# Side-chain substitutions in a minibinder against a DUF6915 protein

The target is a DUF6915 domain-containing protein, and the sequence used here may represent just one domain of it. The site is a mostly helical surface where aromatic and aliphatic side chains lie among polar and positively charged ones.

Target sequence: MTPWKHSESSVQKWGGEPEDYIEIHQWLDETKQYTGDWRHRAMRHHSAGVEWGIKKFGHAIVSSNGRKVPVKMILERHITEDCGFVPTPQDWLNTMTVQPWMLKVQKKSIEMKLVVE

Starting minibinder, 94 residues: SDAEKIQRDLESLRAILQAKMRAAQAAGGGGADSEDLRFLIFFFLDLAAHMLGIDDSELSPEDIIKDPKAAARRLQKKLKKKGINIDLSFIINS

Computed backbone of the complex, before any changes:
Amino acid sequence: MTPWKHSESSVQKWGGEPEDYIEIHQWLDETKQYTGDWRHRAMRHHSAGVEWGIKKFGHAIVSSNGRKVPVKMILERHITEDCGFVPTPQDWLNTMTVQPWMLKVQKKSIEMKLVVE
Amino acid sequence: SDAEKIQRDLESLRAILQAKMRAAQAAGGGGADSEDLRFLIFFFLDLAAHMLGIDDSELSPEDIIKDPKAAARRLQKKLKKKGINIDLSFIINS
């Protein structure tokens, strides 16, 4: 889902407008710039990322409809929509096992347009 | 204490990462398939930086991607300064 679609989902759950939630959802997804694929989620889509988000945005926001919405719930709903649950960092690390097919970097480099360093 | 919590959490993650790196090497992964290992190392180093309270302006994801060994050396110094005994030489000397 895009950050805007997550924001629409937040409105469906807690009311207000997508603009009330978009900064939080953008922060979770801004890591796309580093990997360009689904692996970007490993950086923030986990229980430690929830803690970092609460530290960044505070414990709650007030939506434009006057409702006080816990930031923890906004973050966990986004992660659950993308992953099906809120993983730990350990869950991500265990899931990211290096598999034999991952060792075929030549095909992946061509598809990802990686610069030779 | 915070240092003790960081010690336990990072040691657990370090042990998992190091075991995966050894398993990939044992499975006949050539040095040429460094992209997947680079991502796992990047993930660990970025997570460690956040756990140590290092701001992105001091050690950004871009810094870690460009030179993971240098990032690991910086993290090793921060760990030592905080009295946290986590050895990152398996990254630094890789």

Every structure here is computed, and every verdict rests on a predicted interface rather than on a measured affinity.

In the starting design, binder helix 1 lays L13, I16 and K20 along target Q90, L93 and N94. Helix 2 presents a hydrophobic face of F39, L40, F42, F43 and L47, flanked by D36, which pairs with target R39, and H50, which meets target W52. Helix 3 sits against target Y34. Each mutant is made from, and compared with, the best design so far, called the incumbent.

Mutant 1. P61A replaces a proline in binder helix 3 that rests against target Y34 and M43. The mutant ranks worse, and the starting design remains the incumbent. The binder can no longer be placed reliably, so the contacts of the alanine are unknown. Proline offers both a small nonpolar ring and a restricted backbone, and losing either could unsettle this part of the interface.

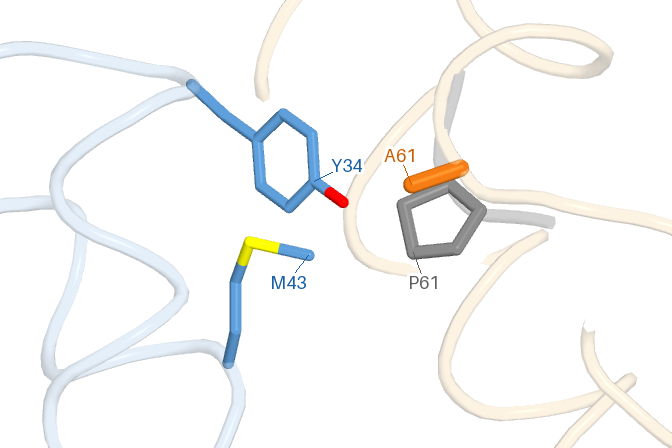
P61A beside target Y34 and M43, with the old side chain in gray, the new one in orange and target residues in blue. The close-ups each come from a single predicted structure, whose polar contacts are dashed; the text counts only contacts that most of the models share.

Mutant 2. H50V puts valine in place of the helix 2 histidine that lies against target W52. The modelled interface deteriorates sharply, and the substitution is dropped. No dependable arrangement of the complex emerges. Valine is short, branches close to the backbone and lacks a flat polar group, so it may be a poor partner for the tryptophan ring here.

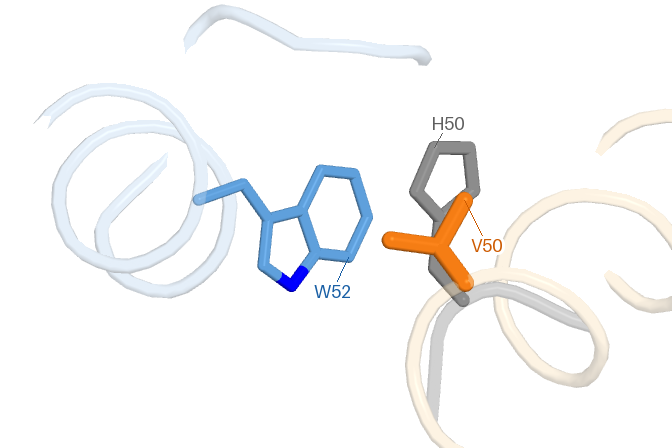
H50V shown with target W52.

Mutant 3. D46Y and H50N alter neighbouring turns of helix 2, where the aspartate only grazes target M43 and the histidine contacts target W52. The pair ranks better and becomes the incumbent. Binder Y46 now lies against target M43 and W52 and hydrogen-bonds to target R44, while N50 keeps the contact with W52. Elsewhere, binder K5 gains a salt bridge to target E51 and binder D36 reaches target V98, though binder F39 and F43 lose touch with target T35 and P89, respectively. Tyrosine plausibly suits this mixed patch, with a ring for the nonpolar residues and a hydroxyl for the arginine, but the effects of the two substitutions cannot be separated.

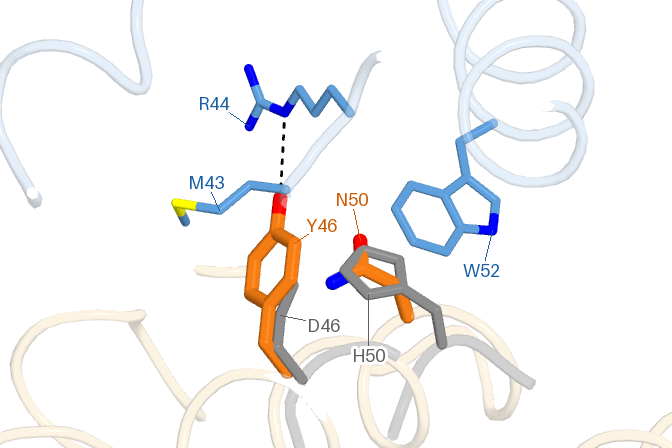
D46Y and H50N with target M43, R44 and W52.

Mutant 4. L47K exchanges a helix 2 leucine, seated against target W52 and P89, for lysine. The result is a large predicted loss, so leucine stays. The binder's position becomes too uncertain for contacts to be read. The likely trouble is that a charged amine must give up water to sit beside these rings, while the close nonpolar fit of leucine is lost.

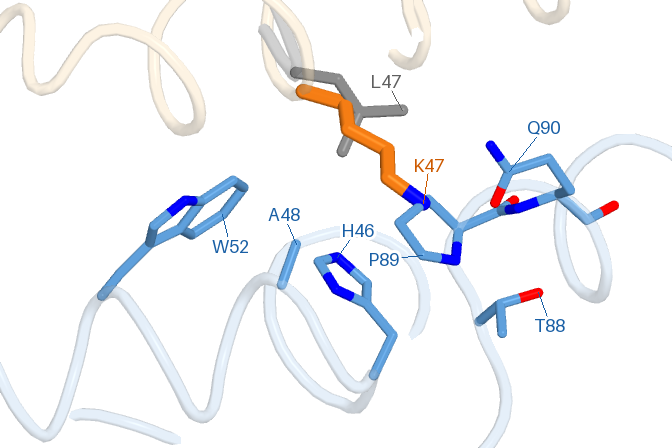
L47K, laid onto the incumbent's pose, among target H46, A48, W52, T88, P89 and Q90.

Mutant 5. L13P and L17A in helix 1 come together with N50L in helix 2. Binder L13 covers target P89, Q90 and L93, binder L17 just brushes target L93, and N50 meets target W52. This mutant ranks far worse and is discarded. It yields no trustworthy model of the complex. Proline within a helix removes a backbone hydrogen bond and can bend it, making L13P a natural suspect, although the other substitutions may also contribute.

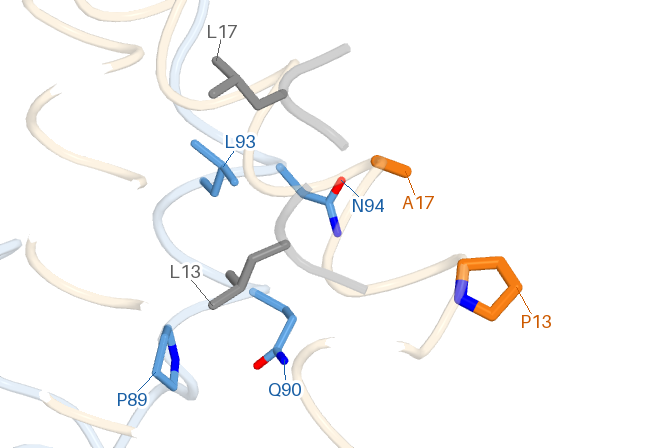
L13P and L17A, laid onto the incumbent's pose, with target P89, Q90, L93 and N94.

Mutant 6. D36R, Y46R and N50K all fall on helix 2. In the incumbent, D36 touches target V98, Y46 engages target M43, R44 and W52, and N50 adjoins that same tryptophan. The modelled interface deteriorates greatly, and the incumbent stands. With no reliable placement to inspect, the explanation must come from chemistry: the added positive charges may be repelled by target R39 and R44, and the tyrosine ring is gone as well.

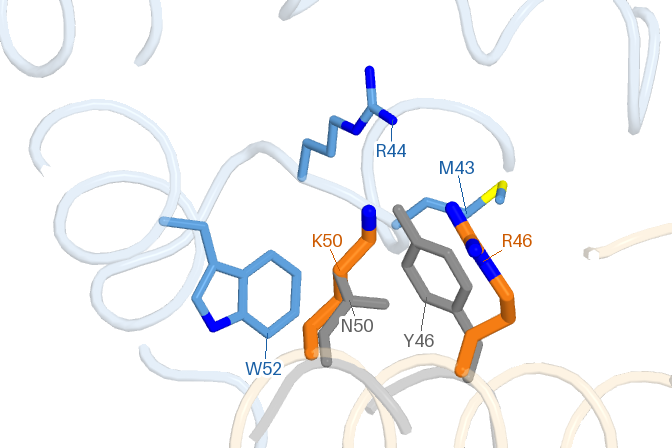
Y46R and N50K, superposed on the incumbent's pose, with target M43, R44 and W52.

Mutant 7. A32I changes a binder loop residue that has no consistent contact with the target, and N50D changes the asparagine beside target W52. A large predicted loss follows, and neither is kept. The prediction does not settle on a binding arrangement. Extra bulk in the loop or a new charge beside the tryptophan could be responsible, and this mutant alone cannot distinguish them.

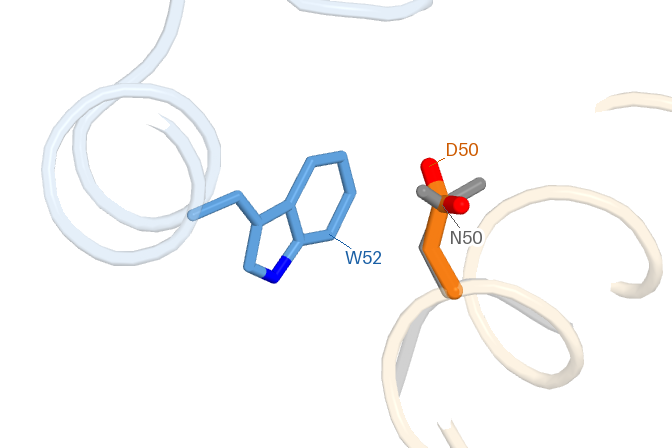
N50D next to target W52.

Mutant 8. N50D is now made alone, turning the amide that contacts target W52 into a carboxylate. It ranks far worse than the incumbent, which keeps its asparagine. Again the binder has no dependable placement, so this substitution is enough to cause a large loss without A32I. Because aspartate and asparagine are nearly the same shape, the likely cause is the negative charge beside the ring or the loss of a hydrogen-bond donor.

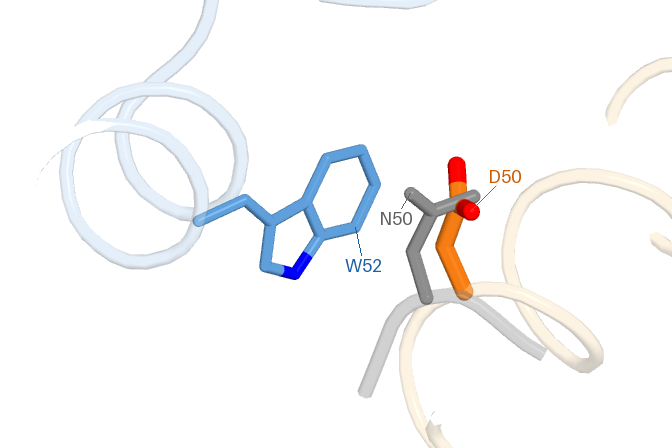
A close view of N50D and target W52.

Mutant 9. E35D shortens a helix 2 glutamate that lightly touches target L114, while N50I puts isoleucine at the position facing target W52. The modelled interface deteriorates steeply, and both substitutions are left behind. Binder D35 sits near the like charge of target E111, whereas I50 still contacts the tryptophan. The salt bridge from binder K5 to target E51 disappears, although binder F39 regains target T35. Charge repulsion may explain part of the loss. Isoleucine also branches as valine does, and may fit position 50 poorly despite keeping the contact.

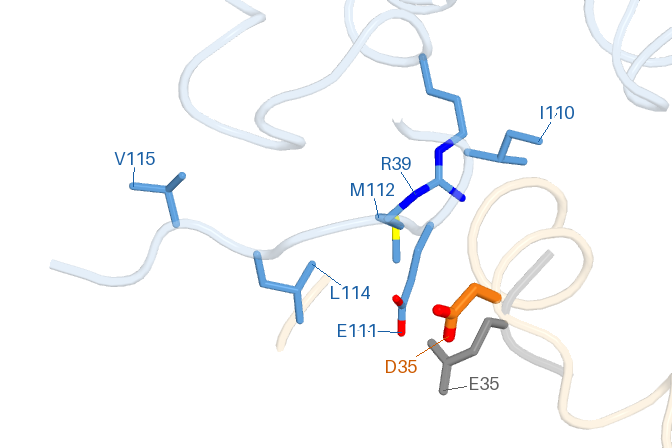
E35D with target R39, I110, E111, M112, L114 and V115.

Mutant 10. E35P and M51F in helix 2 are combined with I65L in helix 3. Binder E35 and M51 make only glancing contact with target L114 and W52, respectively, and I65 rests on target K113 and L114 in this incumbent. The result is a predicted gain, and all three are carried forward. P35 settles against target Q106 and F51 against target A48, while L65 merely skims target Y34. Binder S12 also gains a hydrogen bond to target Q90, and binder D56 a salt bridge to target R44. Proline is often tolerated at the start of a helix, and here it removes an acid from the neighbourhood of target E111, while phenylalanine extends the hydrophobic face. Both ideas are plausible, but no substitution is tested alone.

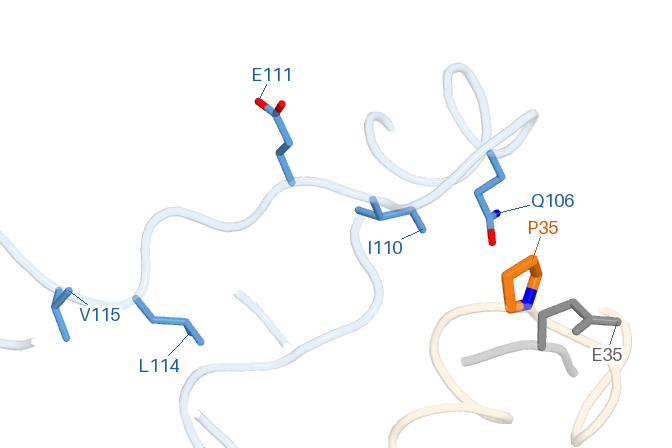
E35P with target Q106, I110, E111, L114 and V115.

Mutant 11. L13F, L17I and P35A span helices 1 and 2. Beforehand, L13 lies across target P89, Q90 and L93, binder L17 has a marginal contact with target L93, and P35 touches target Q106. The mutant ranks worse and is not adopted. F13 meets the same residues as the leucine did, I17 sits more fully against target L93, and A35 has no lasting contact. The binder also shifts on the target, perhaps to accommodate the larger ring or because the proline contact is gone.

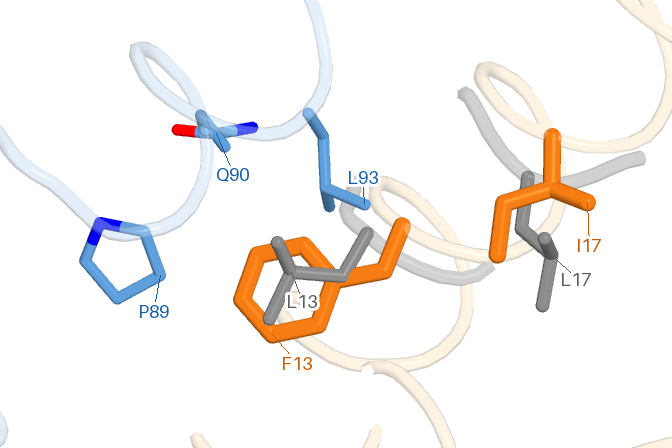
L13F and L17I opposite target P89, Q90 and L93.

Mutant 12. L40M replaces a helix 2 leucine that contacts target L93 and M96. The modelled interface improves, making this mutant the incumbent. M40 retains both partners and reaches target T97 as well. Binder P35 now meets target I110, and binder F43 recovers target P89. The gain belongs to this single substitution, probably because the longer, flexible methionine can follow the target loop while keeping the patch nonpolar.

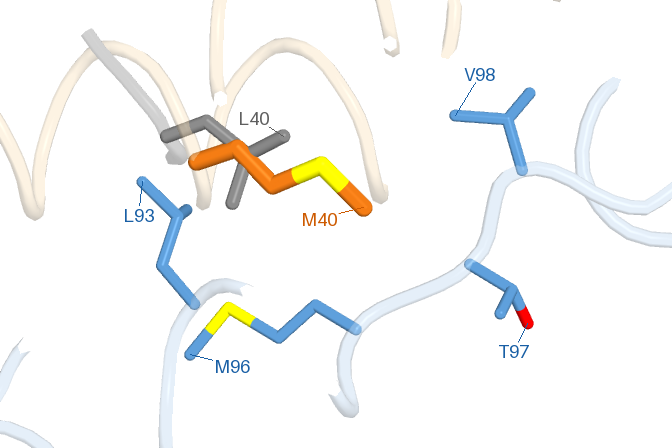
L40M with target L93, M96, T97 and V98.

Mutant 13. S34N changes a binder loop serine that only just reaches target V98 and L103. The ranking is essentially unchanged, and the incumbent is retained. N34 makes no persistent contact with the target, which suggests that this peripheral position contributes little with either small polar side chain.

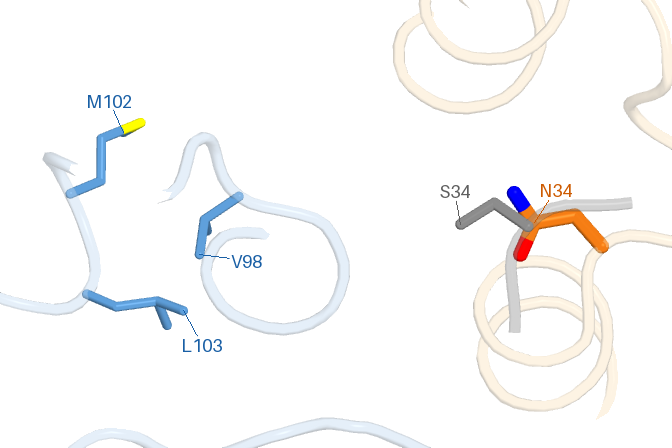
S34N with target V98, M102 and L103.

Mutant 14. D9M and E62A replace two binder acids, one in helix 1 that grazes target Q90 and one in helix 3 that leans on target Y34. There is no clear predicted gain or loss, and neither substitution is kept. M9 lies against target P89 and Q90, while A62 loses the tyrosine contact. A benefit at one edge may cancel a cost at the other, or both positions may matter little.

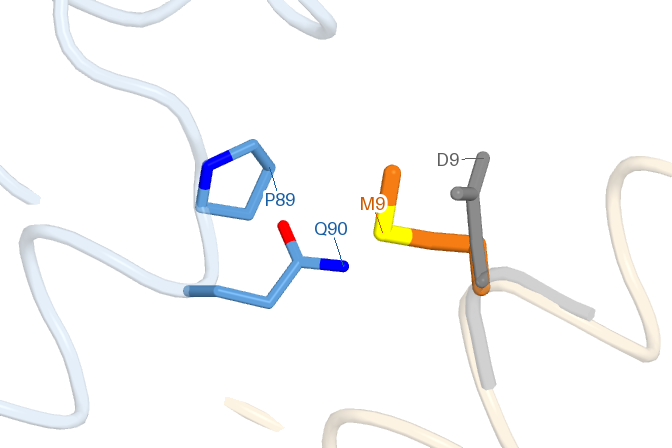
D9M beside target P89 and Q90.

Mutant 15. I16A puts alanine in place of a helix 1 isoleucine that contacts target Q90, L93 and N94. The modelled interface deteriorates, so isoleucine stays. A16 scarcely reaches Q90 and L93. Binder K20 gains contact with target L93 but loses both its packing and its backbone hydrogen bond with target N94, and binder Y46 parts from target W52. The bulk of isoleucine appears to fill space locally and to help hold other contacts in register.

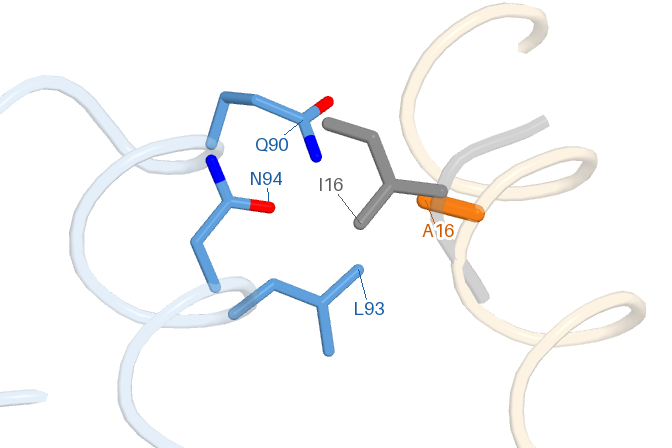
I16A with target Q90, L93 and N94.

Mutant 16. D9E, D36M and L75V fall in helices 1, 2 and 4. Binder D9 brushes target Q90, D36 forms a salt bridge with target R39 and touches target M102, and L75 has no regular target partner. The mutant ranks about level with the incumbent, which stays. E9 hydrogen-bonds to target Q90, M36 rests on target V98, and V75 remains uninvolved, while binder Y46 loses target W52. The new contacts may offset the lost ones, and the salt bridge seems dispensable, at least in this combination.

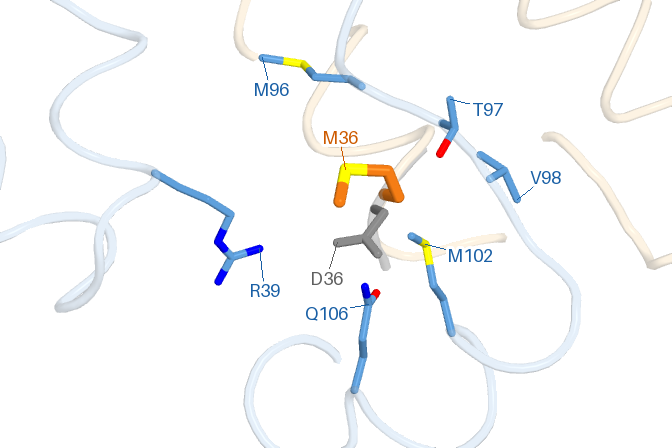
D36M with target R39, M96, T97, V98, M102 and Q106.

The best design overall is mutant 12, which carries E35P, L40M, D46Y, H50N, M51F and I65L. It ranks far better than the starting design, and its interface is predicted with confidence.

Final sequence: SDAEKIQRDLESLRAILQAKMRAAQAAGGGGADSPDLRFMIFFFLYLAANFLGIDDSELSPEDILKDPKAAARRLQKKLKKKGINIDLSFIINS

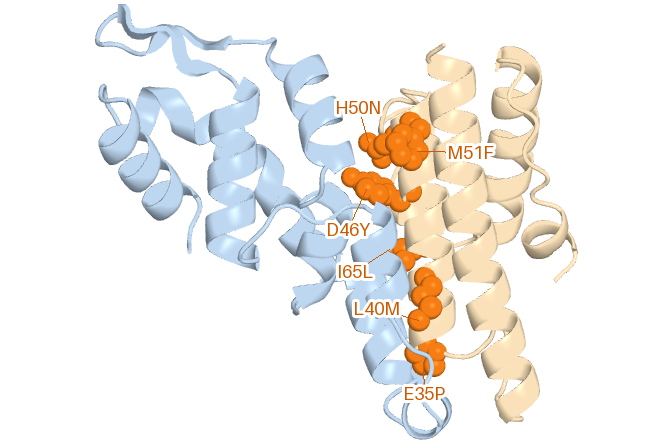
The whole final complex, with the target in pale blue, the binder in pale orange and the side chains that differ from the start as orange spheres.

Against this target, the predictions favor a broad hydrophobic face on binder helix 2. F39, F42 and F43, which are never varied, together cover a patch that includes target A42, M43, W92, L93 and M96. Methionine is preferred to leucine at binder position 40, where it reaches the target loop, and leucine to lysine at position 47. Around target W52, the favored arrangement has aromatic Y46 and F51 with a neutral, polar N50, although these arrive in combined substitutions, as does P35 at the start of the helix.

On the flanks, the predictions favor aliphatic bulk at binder L13 and I16 against target Q90 and L93, with binder K20 hydrogen-bonding to the nearby target backbone, and a proline at position 61 against target Y34 and M43. Binder positions 9, 34 and 62 appear more tolerant. The clearest things to avoid are lysine at 47, aspartate or valine at 50, and alanine at 16 or 61. Less directly, the combined mutants argue against proline within helix 1, an acid close to target E111, and added positive charge facing target R39 and R44.